The target is a carrier domain-containing protein from Actinosynnema, possibly a single domain of it.

Target sequence (residues cited without a prefix): MTIQKITEDAAAERVALVWERALKVSPVAHDADFLSLGGNSLLLLSIITEVEDVFDVELDVDEVVEDLTVAGMARVVARTAG

Starting antibody Fv (heavy chain H: and light chain L:, each numbered sequentially): VH: EVQLEESGPELVRPGTSVKISCKASGYISKYVTMGWVKQRPGHGFEWIGDIYLADGDTTNNEKFRGKAILTADTSSSTAYMQLSSLTSEDSAVYFCARDSQPLNPAEYWGQGTSVTVSS VL: DIVLTQAAFSNPVTLGASASISCRSSKSLVTSNGNTRLYWYLQKPGQSPQLLIYQVSKRASGAPDRFSGSGSGTDFTLRISRVEAEDVGVYYCAQNWDLQFTFGGGTKLEIK

Predicted structure:
Amino acid sequence: MTIQKITEDAAAERVALVWERALKVSPVAHDADFLSLGGNSLLLLSIITEVEDVFDVELDVDEVVEDLTVAGMARVVARTAG
Amino acid sequence: EVQLEESGPELVRPGTSVKISCKASGYISKYVTMGWVKQRPGHGFEWIGDIYLADGDTTNNEKFRGKAILTADTSSSTAYMQLSSLTSEDSAVYFCARDSQPLNPAEYWGQGTSVTVSS
Amino acid sequence: DIVLTQAAFSNPVTLGASASISCRSSKSLVTSNGNTRLYWYLQKPGQSPQLLIYQVSKRASGAPDRFSGSGSGTDFTLRISRVEAEDVGVYYCAQNWDLQFTFGGGTKLEIK
């Protein structure tokens, strides 16, 4: 099912749960830095792949890495799904 | 519609092991988490753990360390739980559950697998 | 560990009346983002649980609109307006604030 439009806030809630599963920390603040949470390139790829499946989008990795926070990734999701 | 079908009832002896399964059908993605929950009369629900189907990574309740081992076969969209060293405390109904999209935790549930440990 | 506490039985209600079921958490379920990670499930006799309410007050797909949820960071209420015979069962609150998914002990809805 294609969601016609998703807000950054709604996307951020779902993205945070993906991060929490992958990083095994909970809860994750939407502004927490990925690397500070113990993230690495393999975990980032896993997260991006899951988020792409969840939202049925293809994310621009260059845009994602500009702000490696849940909020940053959610903005890319919202822009891409919009 | 997503459906979860669990394996049938088990009657087993103390000290043995049992392995139960949960097969997903309908909208199938390997990028999902499948969880297991124990229900005993008078004890409510206890979460056992989750498994991520894409890579088999697990998050487990420490209470079940050494009791429950979670595995998955991604190609068949099937999760497994093996219970070992069975005692009467393991007699319960075991449910599998998975998240929905968009995110609702444990929205889809299997029908439950009854395990009875009898001497 | 986060503990969710529910009374084992609701006050009995007549068909068509309103019912309320309470849940109390030992810790606040509010995240730093303001979201509250509290859910309600119904298990009807002989059936698997079904999700009714997520994030305190949002109805899950397929949940009748006579179910509503409210609450704060530790005290939560599920309300059922115009109770029907099909609403009989045990109602569980649940939380996933930390990586541990836990449930309240369940509250059985009784119709007099």
């Amino acid at each position: 099912m294609t969601i016609q439009k998703i807000t950054e806030d709604a996307a951020a809630e779902r993205v945070a749960l993906v991060w929490e599963r992958a990083l095994k920390v909970s809860p994750v603040a939407h502004d927490a830095d990925f690397l500070s949470l113990g993230g690495n390139s393999l975990l980032l790829l896993s997260i991006i792949t899951e988020v792409e499946d969840v939202f049925d989008v293809e994310l621009d990795v260059d845009e994602v890495v500009e702000d490696l926070t849940v909020a940053g990734m959610a903005r890319v999701v919202a822009r891409t799904a919009g | 519609e997503v459906q979860l079908e669990e394996s049938g009832p088990e009657l087993v002896r103390p000290g043995t092991s049992v392995k139960i399964s949960c097969k997903a059908s309908g909208y199938i993605s390997k990028y999902v988490t499948m969880g297991w929950v124990k229900q005993r009369p008078g004890h409510g629900f206890e979460w056992i753990g989750d498994i991520y189907l894409a890579d088999g990574d697990t998050t487990n309740n420490e209470k079940f360390r050494g009791k429950a081992i979670l595995t998955a076969d991604t190609s068949s969209s099937t999760a497994y739980m093996q219970l070992s060293s069975l005692t009467s405390e393991d007699s319960a109904v075991y449910f599998c559950a998975r998240d929905s999209q968009p995110l609702n935790p444990a929205e889809y549930w299997g029908q439950g697998t009854s395990v009875t440990v009898s001497s | 560990d986060i503990v969710l506490t529910q009374a084992a039985f609701s006050n009995p209600v007549t068909l068509g009346a309103s019912a309320s079921i309470s849940c109390r958490s030992s810790k606040s379920l509010v995240t730093s983002n303001g979201n509250t990670r509290l859910y309600w499930y119904l298990q009807k006799p002989g059936q698997s649980p079904q999700l009714l309410i997520y994030q305190v007050s949002k109805r899950a797909s397929g949940a009748p609109d006579r179910f509503s949820g409210s609450g704060s960071g530790t005290d939560f209420t599920l309300r059922i307006s115009r109770v029907e015979a099909e609403d009989v069962g045990v109602y569980y609150c649940a939380q996933n604030w930390d990586l541990q998914f836990t449930f309240g002990g369940g509250t059985k809805l009784e119709i007099k």

All structures and effects described here are computed by structure prediction, and none is measured.

## Design 1

H:p.Tyr31Glu leaves predicted binding about level with that of the starting design, which remains the template. In CDR-H1, H:Tyr31 rests against Thr49, Glu50 and Asp53 on a target helix, and glutamate touches the same three. H:Tyr52 loses its hydrogen bond to Glu50, while new ones link H:Tyr27 to Asp53 and H:Thr59 to Lys24. These gains may offset the cost of placing an acid beside two others.

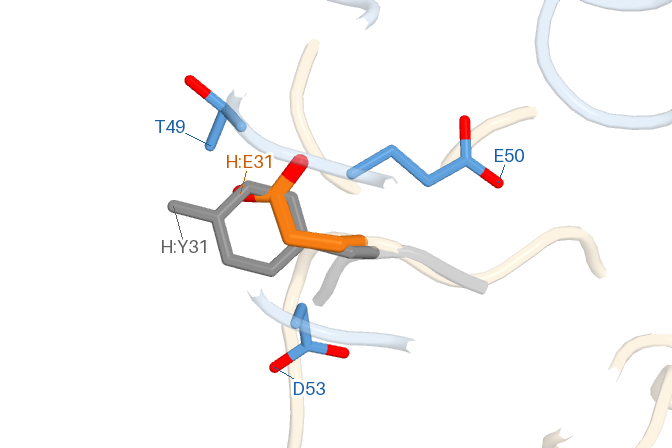
H:p.Tyr31Glu with Thr49, Glu50 and Asp53, showing the old side chain in gray, the new one in orange and target residues in blue. Dashes in these pictures mark polar contacts in a single prediction; the text follows the consensus of the predictions, so the two can differ.

## Design 2

In silico, the affinity of L:p.Leu99Trp falls far below the template's. L:Leu99 in CDR-L3 fits against Glu20 and the loop residues Lys24, Val25 and Ser26. With tryptophan, the model cannot place the antibody reliably, which suggests that the indole is too large for this site.

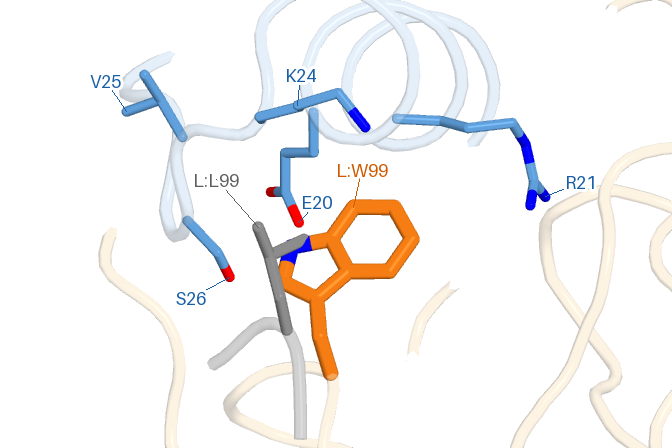
L:p.Leu99Trp with Glu20, Arg21, Lys24, Val25 and Ser26.

## Design 3

For H:p.Ser100Phe, we would expect weaker binding than the template's. H:Ser100 in CDR-H3 only grazes Arg14, and the variant has no dependable docking. So slight a contact hardly explains the loss, though a bulky ring might disturb the loop's shape.

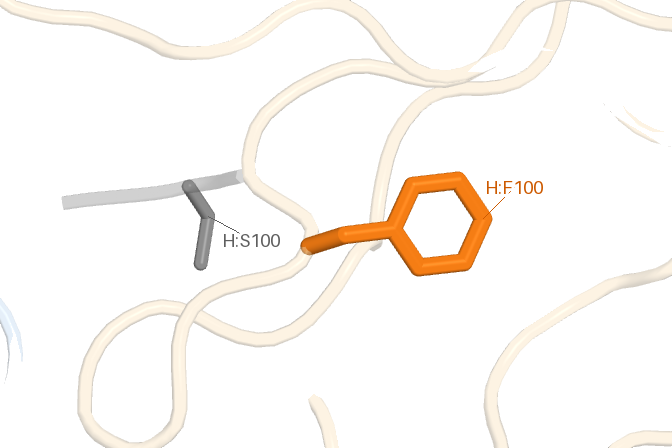
H:p.Ser100Phe laid onto the earlier design's pose, with no target residue close enough to draw.

## Design 4

H:p.Pro102Leu + L:p.Gln100Thr is predicted to be a better binder and becomes the template. H:Pro102 in CDR-H3 just brushes Arg14, whereas leucine settles against Leu17 and Val18, a natural hydrophobic match. Position L:100 in CDR-L3 has no persistent target contact with either residue.

Elsewhere, the hydrogen bond to Asp53 passes from H:Ser29 to H:Tyr31, which lets go of Thr49, and L:Asn35 stops leaning on Glu13. The new hydrophobic contact is a plausible source of the gain, but the two mutations are not tested separately.

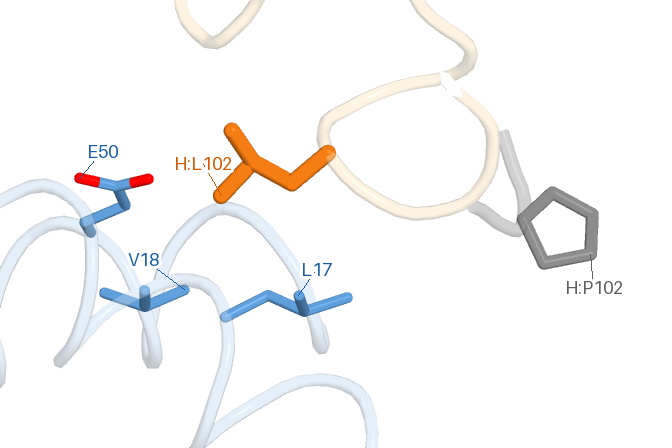
H:p.Pro102Leu with Leu17, Val18 and Glu50, the old binder laid onto the new pose.

## Design 5

Should L:p.Thr31Tyr + L:p.Asn33Asp be made, recognition of the target is predicted to deteriorate sharply. Both positions lie in CDR-L1. L:Thr31 sits against Pro27, while L:Asn33 hydrogen-bonds to the backbone of Val28 and His30 and to the His30 side chain. The variant's placement is too uncertain to read contacts from. Tyrosine may crowd Pro27, and aspartate lacks the amide hydrogen-bond donor, but this pair cannot apportion the loss.

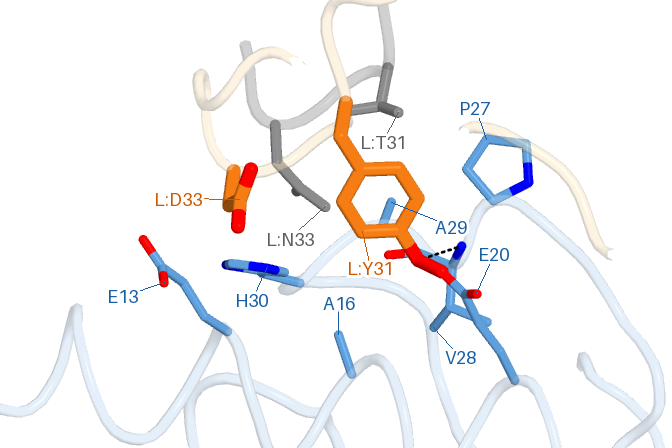
L:p.Thr31Tyr + L:p.Asn33Asp with Glu13, Ala16, Glu20, Pro27, Val28, Ala29 and His30.

## Design 6

L:p.Asp98Gly moves predicted binding upward and is carried forward in the template. L:Asp98 in CDR-L3 has only a glancing contact with Ser26. Glycine forms a backbone hydrogen bond to that residue, taking over from L:Trp97. Since one bond replaces another, the benefit may come from glycine's freedom to adopt a better backbone geometry, or from shedding a charge that has no partner on the target.

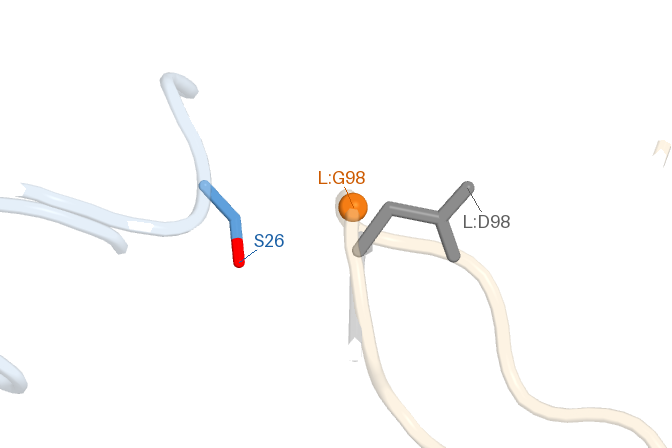
L:p.Asp98Gly with Ser26.

## Design 7

The computed affinity of H:p.Gln101Phe + L:p.Gly98Asp declines steeply relative to the template. H:Gln101 in CDR-H3 lies at the edge of contact with Arg14, and L:Gly98 holds the backbone bond to Ser26. No trustworthy binding mode emerges for the pair. Restoring aspartate undoes the previous gain, but earlier templates dock with that residue present, so the phenylalanine probably adds a problem of its own.

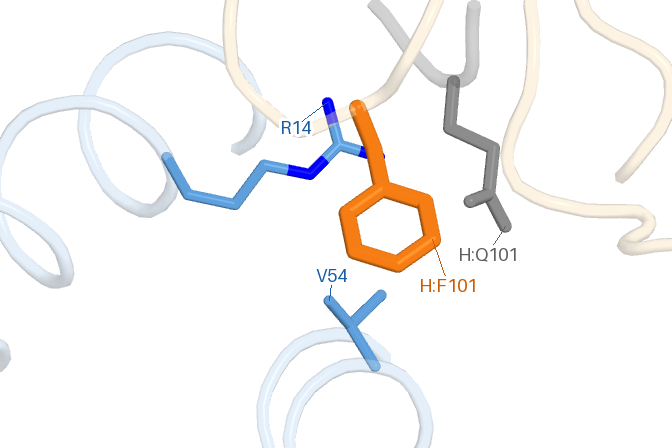
H:p.Gln101Phe with Arg14 and Val54.

## Design 8

With H:p.Tyr31Ile + H:p.Asp57Leu, binding is expected to be much weaker than the template's. Here H:Tyr31 lies against Glu50, Asp53 and Val54 and hydrogen-bonds to Asp53. Isoleucine reaches Thr49 and Glu50 but cannot make that bond. In CDR-H2, H:Asp57 forms a salt bridge with Lys24, whereas leucine merely skims Ala22 and Lys24.

The antibody also shifts on the target, and L:Arg37 loses a hydrogen bond to Ser26. Both mutations replace polar interactions with hydrocarbon, so either could be responsible.

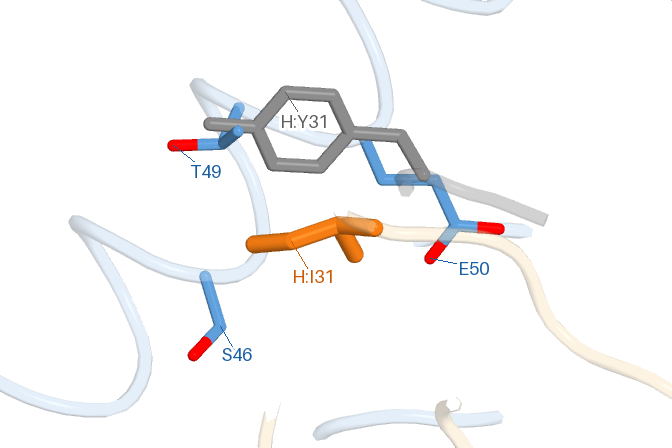
H:p.Tyr31Ile with Ser46, Thr49 and Glu50, the old binder laid onto the new pose.

## Design 9

H:p.Tyr31Leu + L:p.Arg37Lys is probably a far worse binder, by the model's estimate. Leucine removes the hydroxyl with which H:Tyr31 can bond to Asp53. In CDR-L1, L:Arg37 makes both a salt bridge to Glu20 and a hydrogen bond to Ser26. Lysine keeps the charge, but may not span both partners as the broad guanidinium group does. The modelled complex is unreliable, and neither mutation can be singled out.

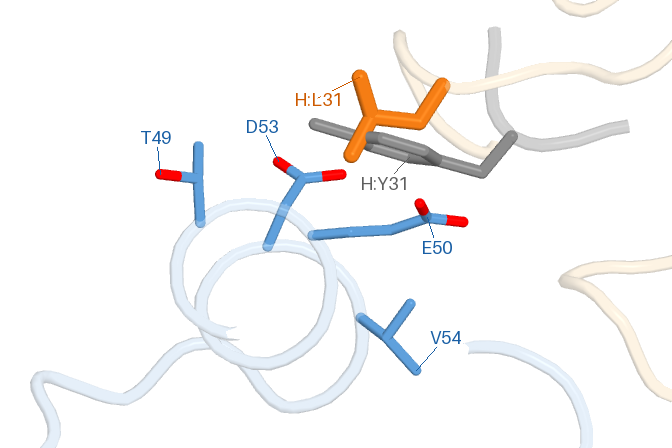
H:p.Tyr31Leu with Thr49, Glu50, Asp53 and Val54.

## Design 10

If L:p.Asn33Asp is made alone, predicted recognition deteriorates severely. The template's asparagine hydrogen-bonds to the backbone of Val28 and His30 and also engages the His30 side chain, but the aspartate variant finds no convincing placement. Aspartate has nearly the same shape, yet it cannot donate a hydrogen bond to a backbone carbonyl and brings a negative charge, so chemistry is the likely cause. This mutation could account for the loss in design 5, leaving the effect of L:p.Thr31Tyr unknown.

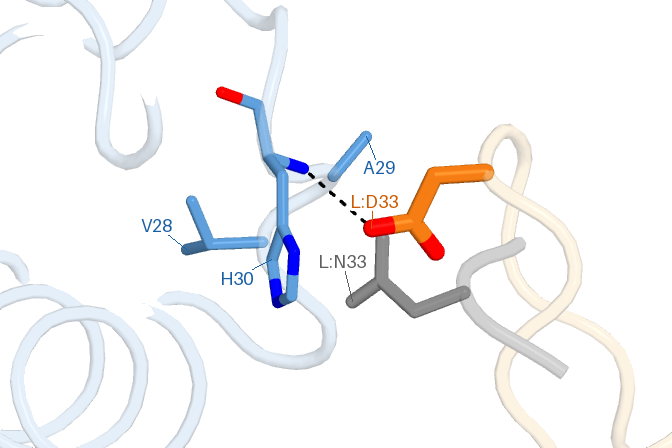
L:p.Asn33Asp with Val28, Ala29 and His30.

## Design 11

For H:p.Ile51Gln, the predicted direction of binding is steeply downward. Neither isoleucine nor glutamine at this CDR-H2 position keeps a regular contact with the target, so contacts do not explain the result. The isoleucine may support the loop that presents H:Tyr52 and H:Asp57.

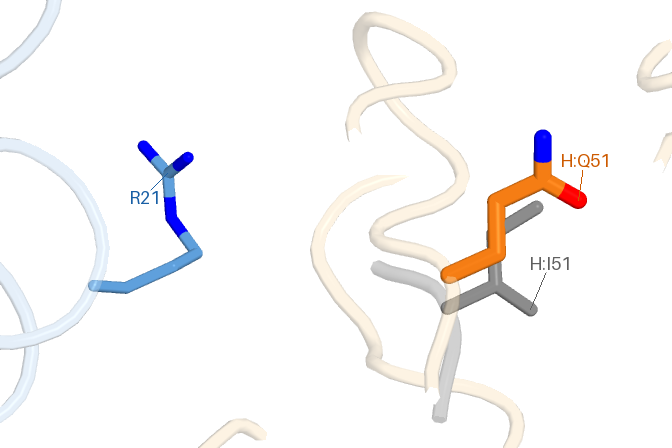
H:p.Ile51Gln with Arg21.

## Design 12

In silico, H:p.Asp57Asn has far lower affinity than the template. The salt bridge from H:Asp57 to Lys24 dwindles to a marginal contact. Asparagine preserves size and polarity, which points to the negative charge as the feature that matters. The leucine in design 8 removes the same charge, consistent with that reading.

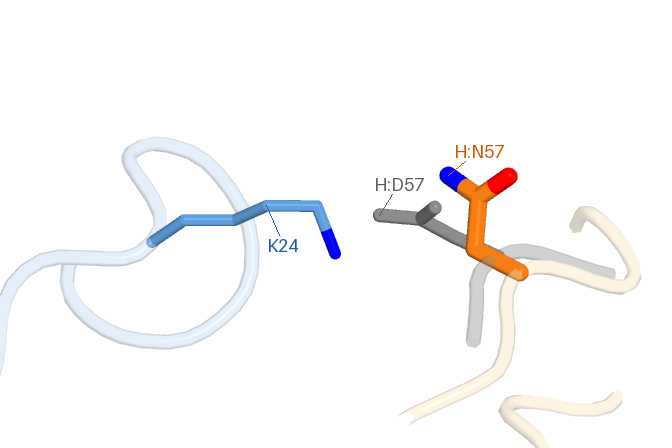
H:p.Asp57Asn with Lys24.

## Design 13

For H:p.Leu102Arg, we would expect much stronger binding, and this design becomes the template. Arginine keeps leucine's contacts with Leu17 and Val18, extends them to Arg14 and Arg21, and forms a salt bridge with Glu50. Its aliphatic stem appears to cover the hydrophobic patch while its charged tip reaches the acid on a second helix. The like charge of Arg21 is close by, but the new interactions seem to outweigh any repulsion.

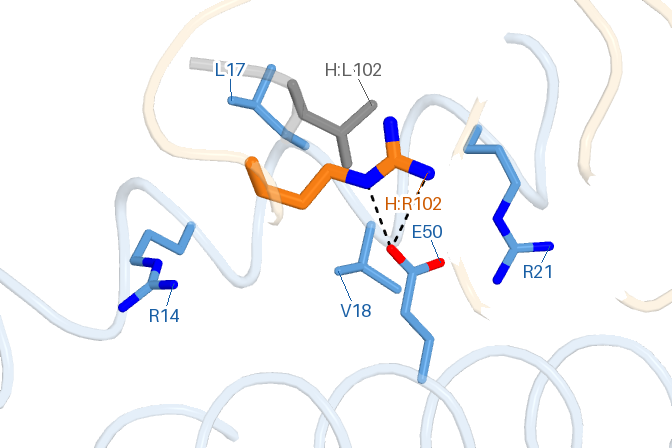
H:p.Leu102Arg with Arg14, Leu17, Val18, Arg21 and Glu50.

## Design 14

The prediction marks H:p.Thr59Trp + H:p.Gln101Val as a much poorer binder than the template. H:Thr59 in CDR-H2 lightly touches Lys24, while tryptophan lies against Glu20 and Arg21. H:Gln101, which in this template makes a backbone hydrogen bond to Arg14, gives way to a valine that contacts Val54 instead. Added packing does not bring a better result here. The lost bond or a large ring among charged residues could be the cause, and the pair does not distinguish them.

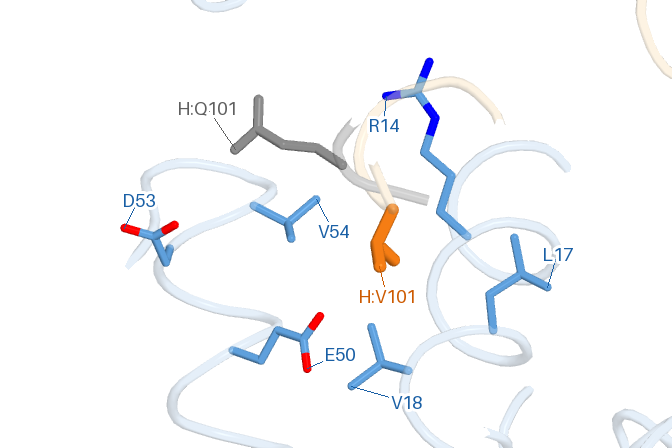
H:p.Gln101Val with Arg14, Leu17, Val18, Glu50, Asp53 and Val54.

## Design 15

Should H:p.Arg102His be made, recognition is predicted to deteriorate. Histidine keeps no lasting contact with the target, giving up both the Glu50 salt bridge and the packing along Arg14, Leu17, Val18 and Arg21. Shorter and mostly neutral, it seems to supply neither arginine's reach and charge nor leucine's hydrophobic fit.

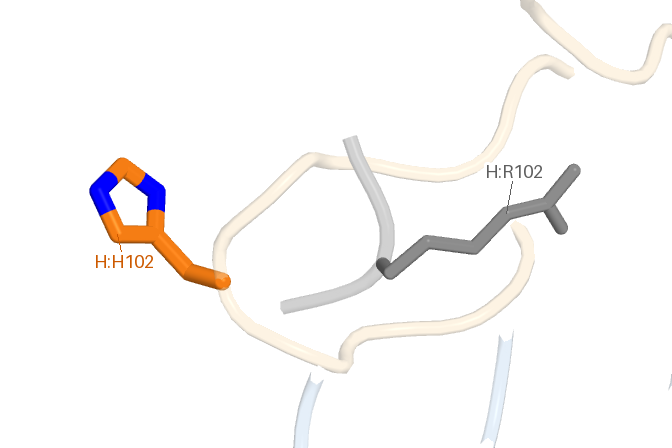
H:p.Arg102His, the old binder laid onto the new pose, with no target residue close enough to draw.

## Design 16

H:p.Thr58Gly + H:p.Arg102Gly sends predicted binding sharply downward. The backbone hydrogen bond from position H:58 in CDR-H2 to Lys24 survives without the threonine side chain. Glycine at H:102 retains only faint contacts with Arg14, Leu17, Val18 and Glu50. Losing the arginine is the likelier cause, in line with design 15, although extra flexibility in CDR-H2 may contribute.

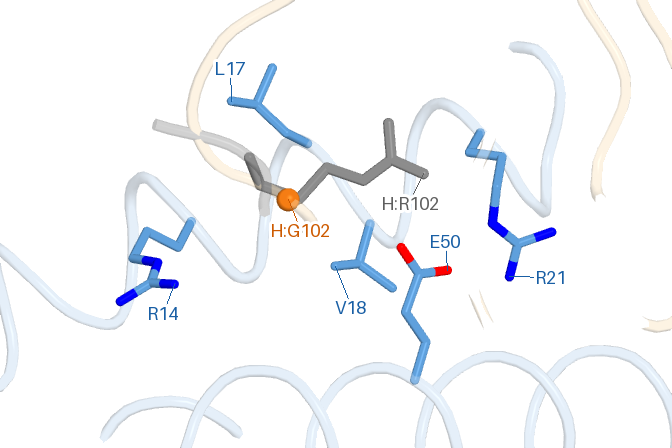
H:p.Arg102Gly with Arg14, Leu17, Val18, Arg21 and Glu50.

## Design 17

The modelled affinity of H:p.Asp57Glu + H:p.Leu103Phe drops well below the template's, a large loss. Glutamate preserves the Lys24 salt bridge. In CDR-H3, H:Leu103 has little contact with Arg14, whereas phenylalanine spreads over Ala10, Glu13 and Arg14. Meanwhile, H:Arg102 gains a backbone hydrogen bond to Arg14 but loses its packing against Arg14, Leu17 and Val18. The ring may pull its neighbour off that patch, though an effect of the longer acid at H:57 cannot be excluded.

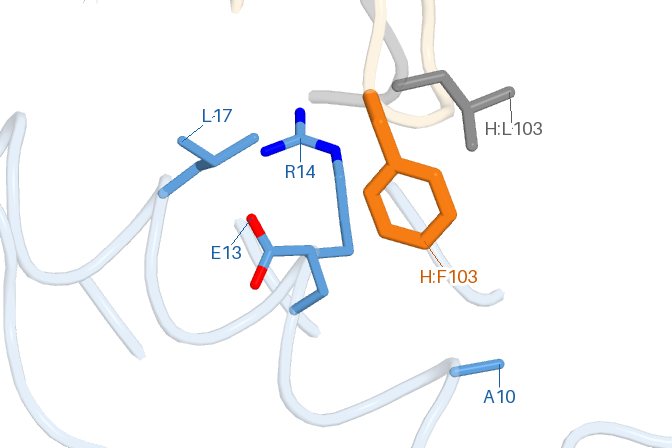
H:p.Leu103Phe with Ala10, Glu13, Arg14 and Leu17.

## The overall best design

Design 13 is the best, with a confidently modelled interface and far stronger predicted binding than the start. It differs from the starting Fv by H:p.Pro102Arg + L:p.Asp98Gly + L:p.Gln100Thr.

Its sequence: VH: EVQLEESGPELVRPGTSVKISCKASGYISKYVTMGWVKQRPGHGFEWIGDIYLADGDTTNNEKFRGKAILTADTSSSTAYMQLSSLTSEDSAVYFCARDSQRLNPAEYWGQGTSVTVSS VL: DIVLTQAAFSNPVTLGASASISCRSSKSLVTSNGNTRLYWYLQKPGQSPQLLIYQVSKRASGAPDRFSGSGSGTDFTLRISRVEAEDVGVYYCAQNWGLTFTFGGGTKLEIK

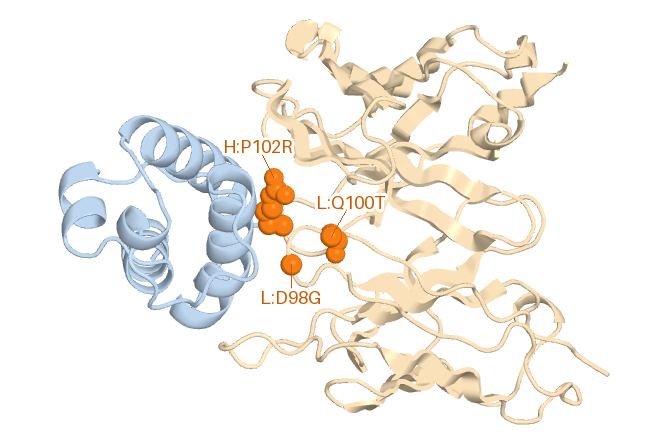
The whole final complex, with the target in pale blue, the binder in pale orange and side chains that differ from the start as orange spheres.

## What this target wants from a binder

On the helical face, the predictions favor arginine at H:102, long enough to lie across Leu17 and Val18 and pair with Glu50. Beside it, H:Gln101 bonds to Arg14 through the backbone, H:Tyr52 engages Arg21 and Glu50, and H:Ser29 and H:Tyr31 meet the patch around Asp53. Position H:31 tolerates glutamate, while its aliphatic replacements appear only in pairs that fare poorly.

Along the loop from Lys24 to His30, the predictions favor precise polar contacts and modest side chains. These include an acid at H:57 for Lys24, the asparagine amide at L:33 for Val28 and His30, glycine at L:98 for Ser26, and leucine at L:99. L:Arg37, linking Glu20 and Ser26, is worth retaining, although it is never changed alone.

The predictions argue against neutralizing H:57, putting an acid at L:33, replacing H:Arg102 with a short residue, or placing glutamine at H:51 despite its lack of target contact. They also counsel caution with added aromatic bulk: every design that introduces phenylalanine, tryptophan or tyrosine is predicted to bind less well, though only L:p.Leu99Trp and H:p.Ser100Phe show this in isolation.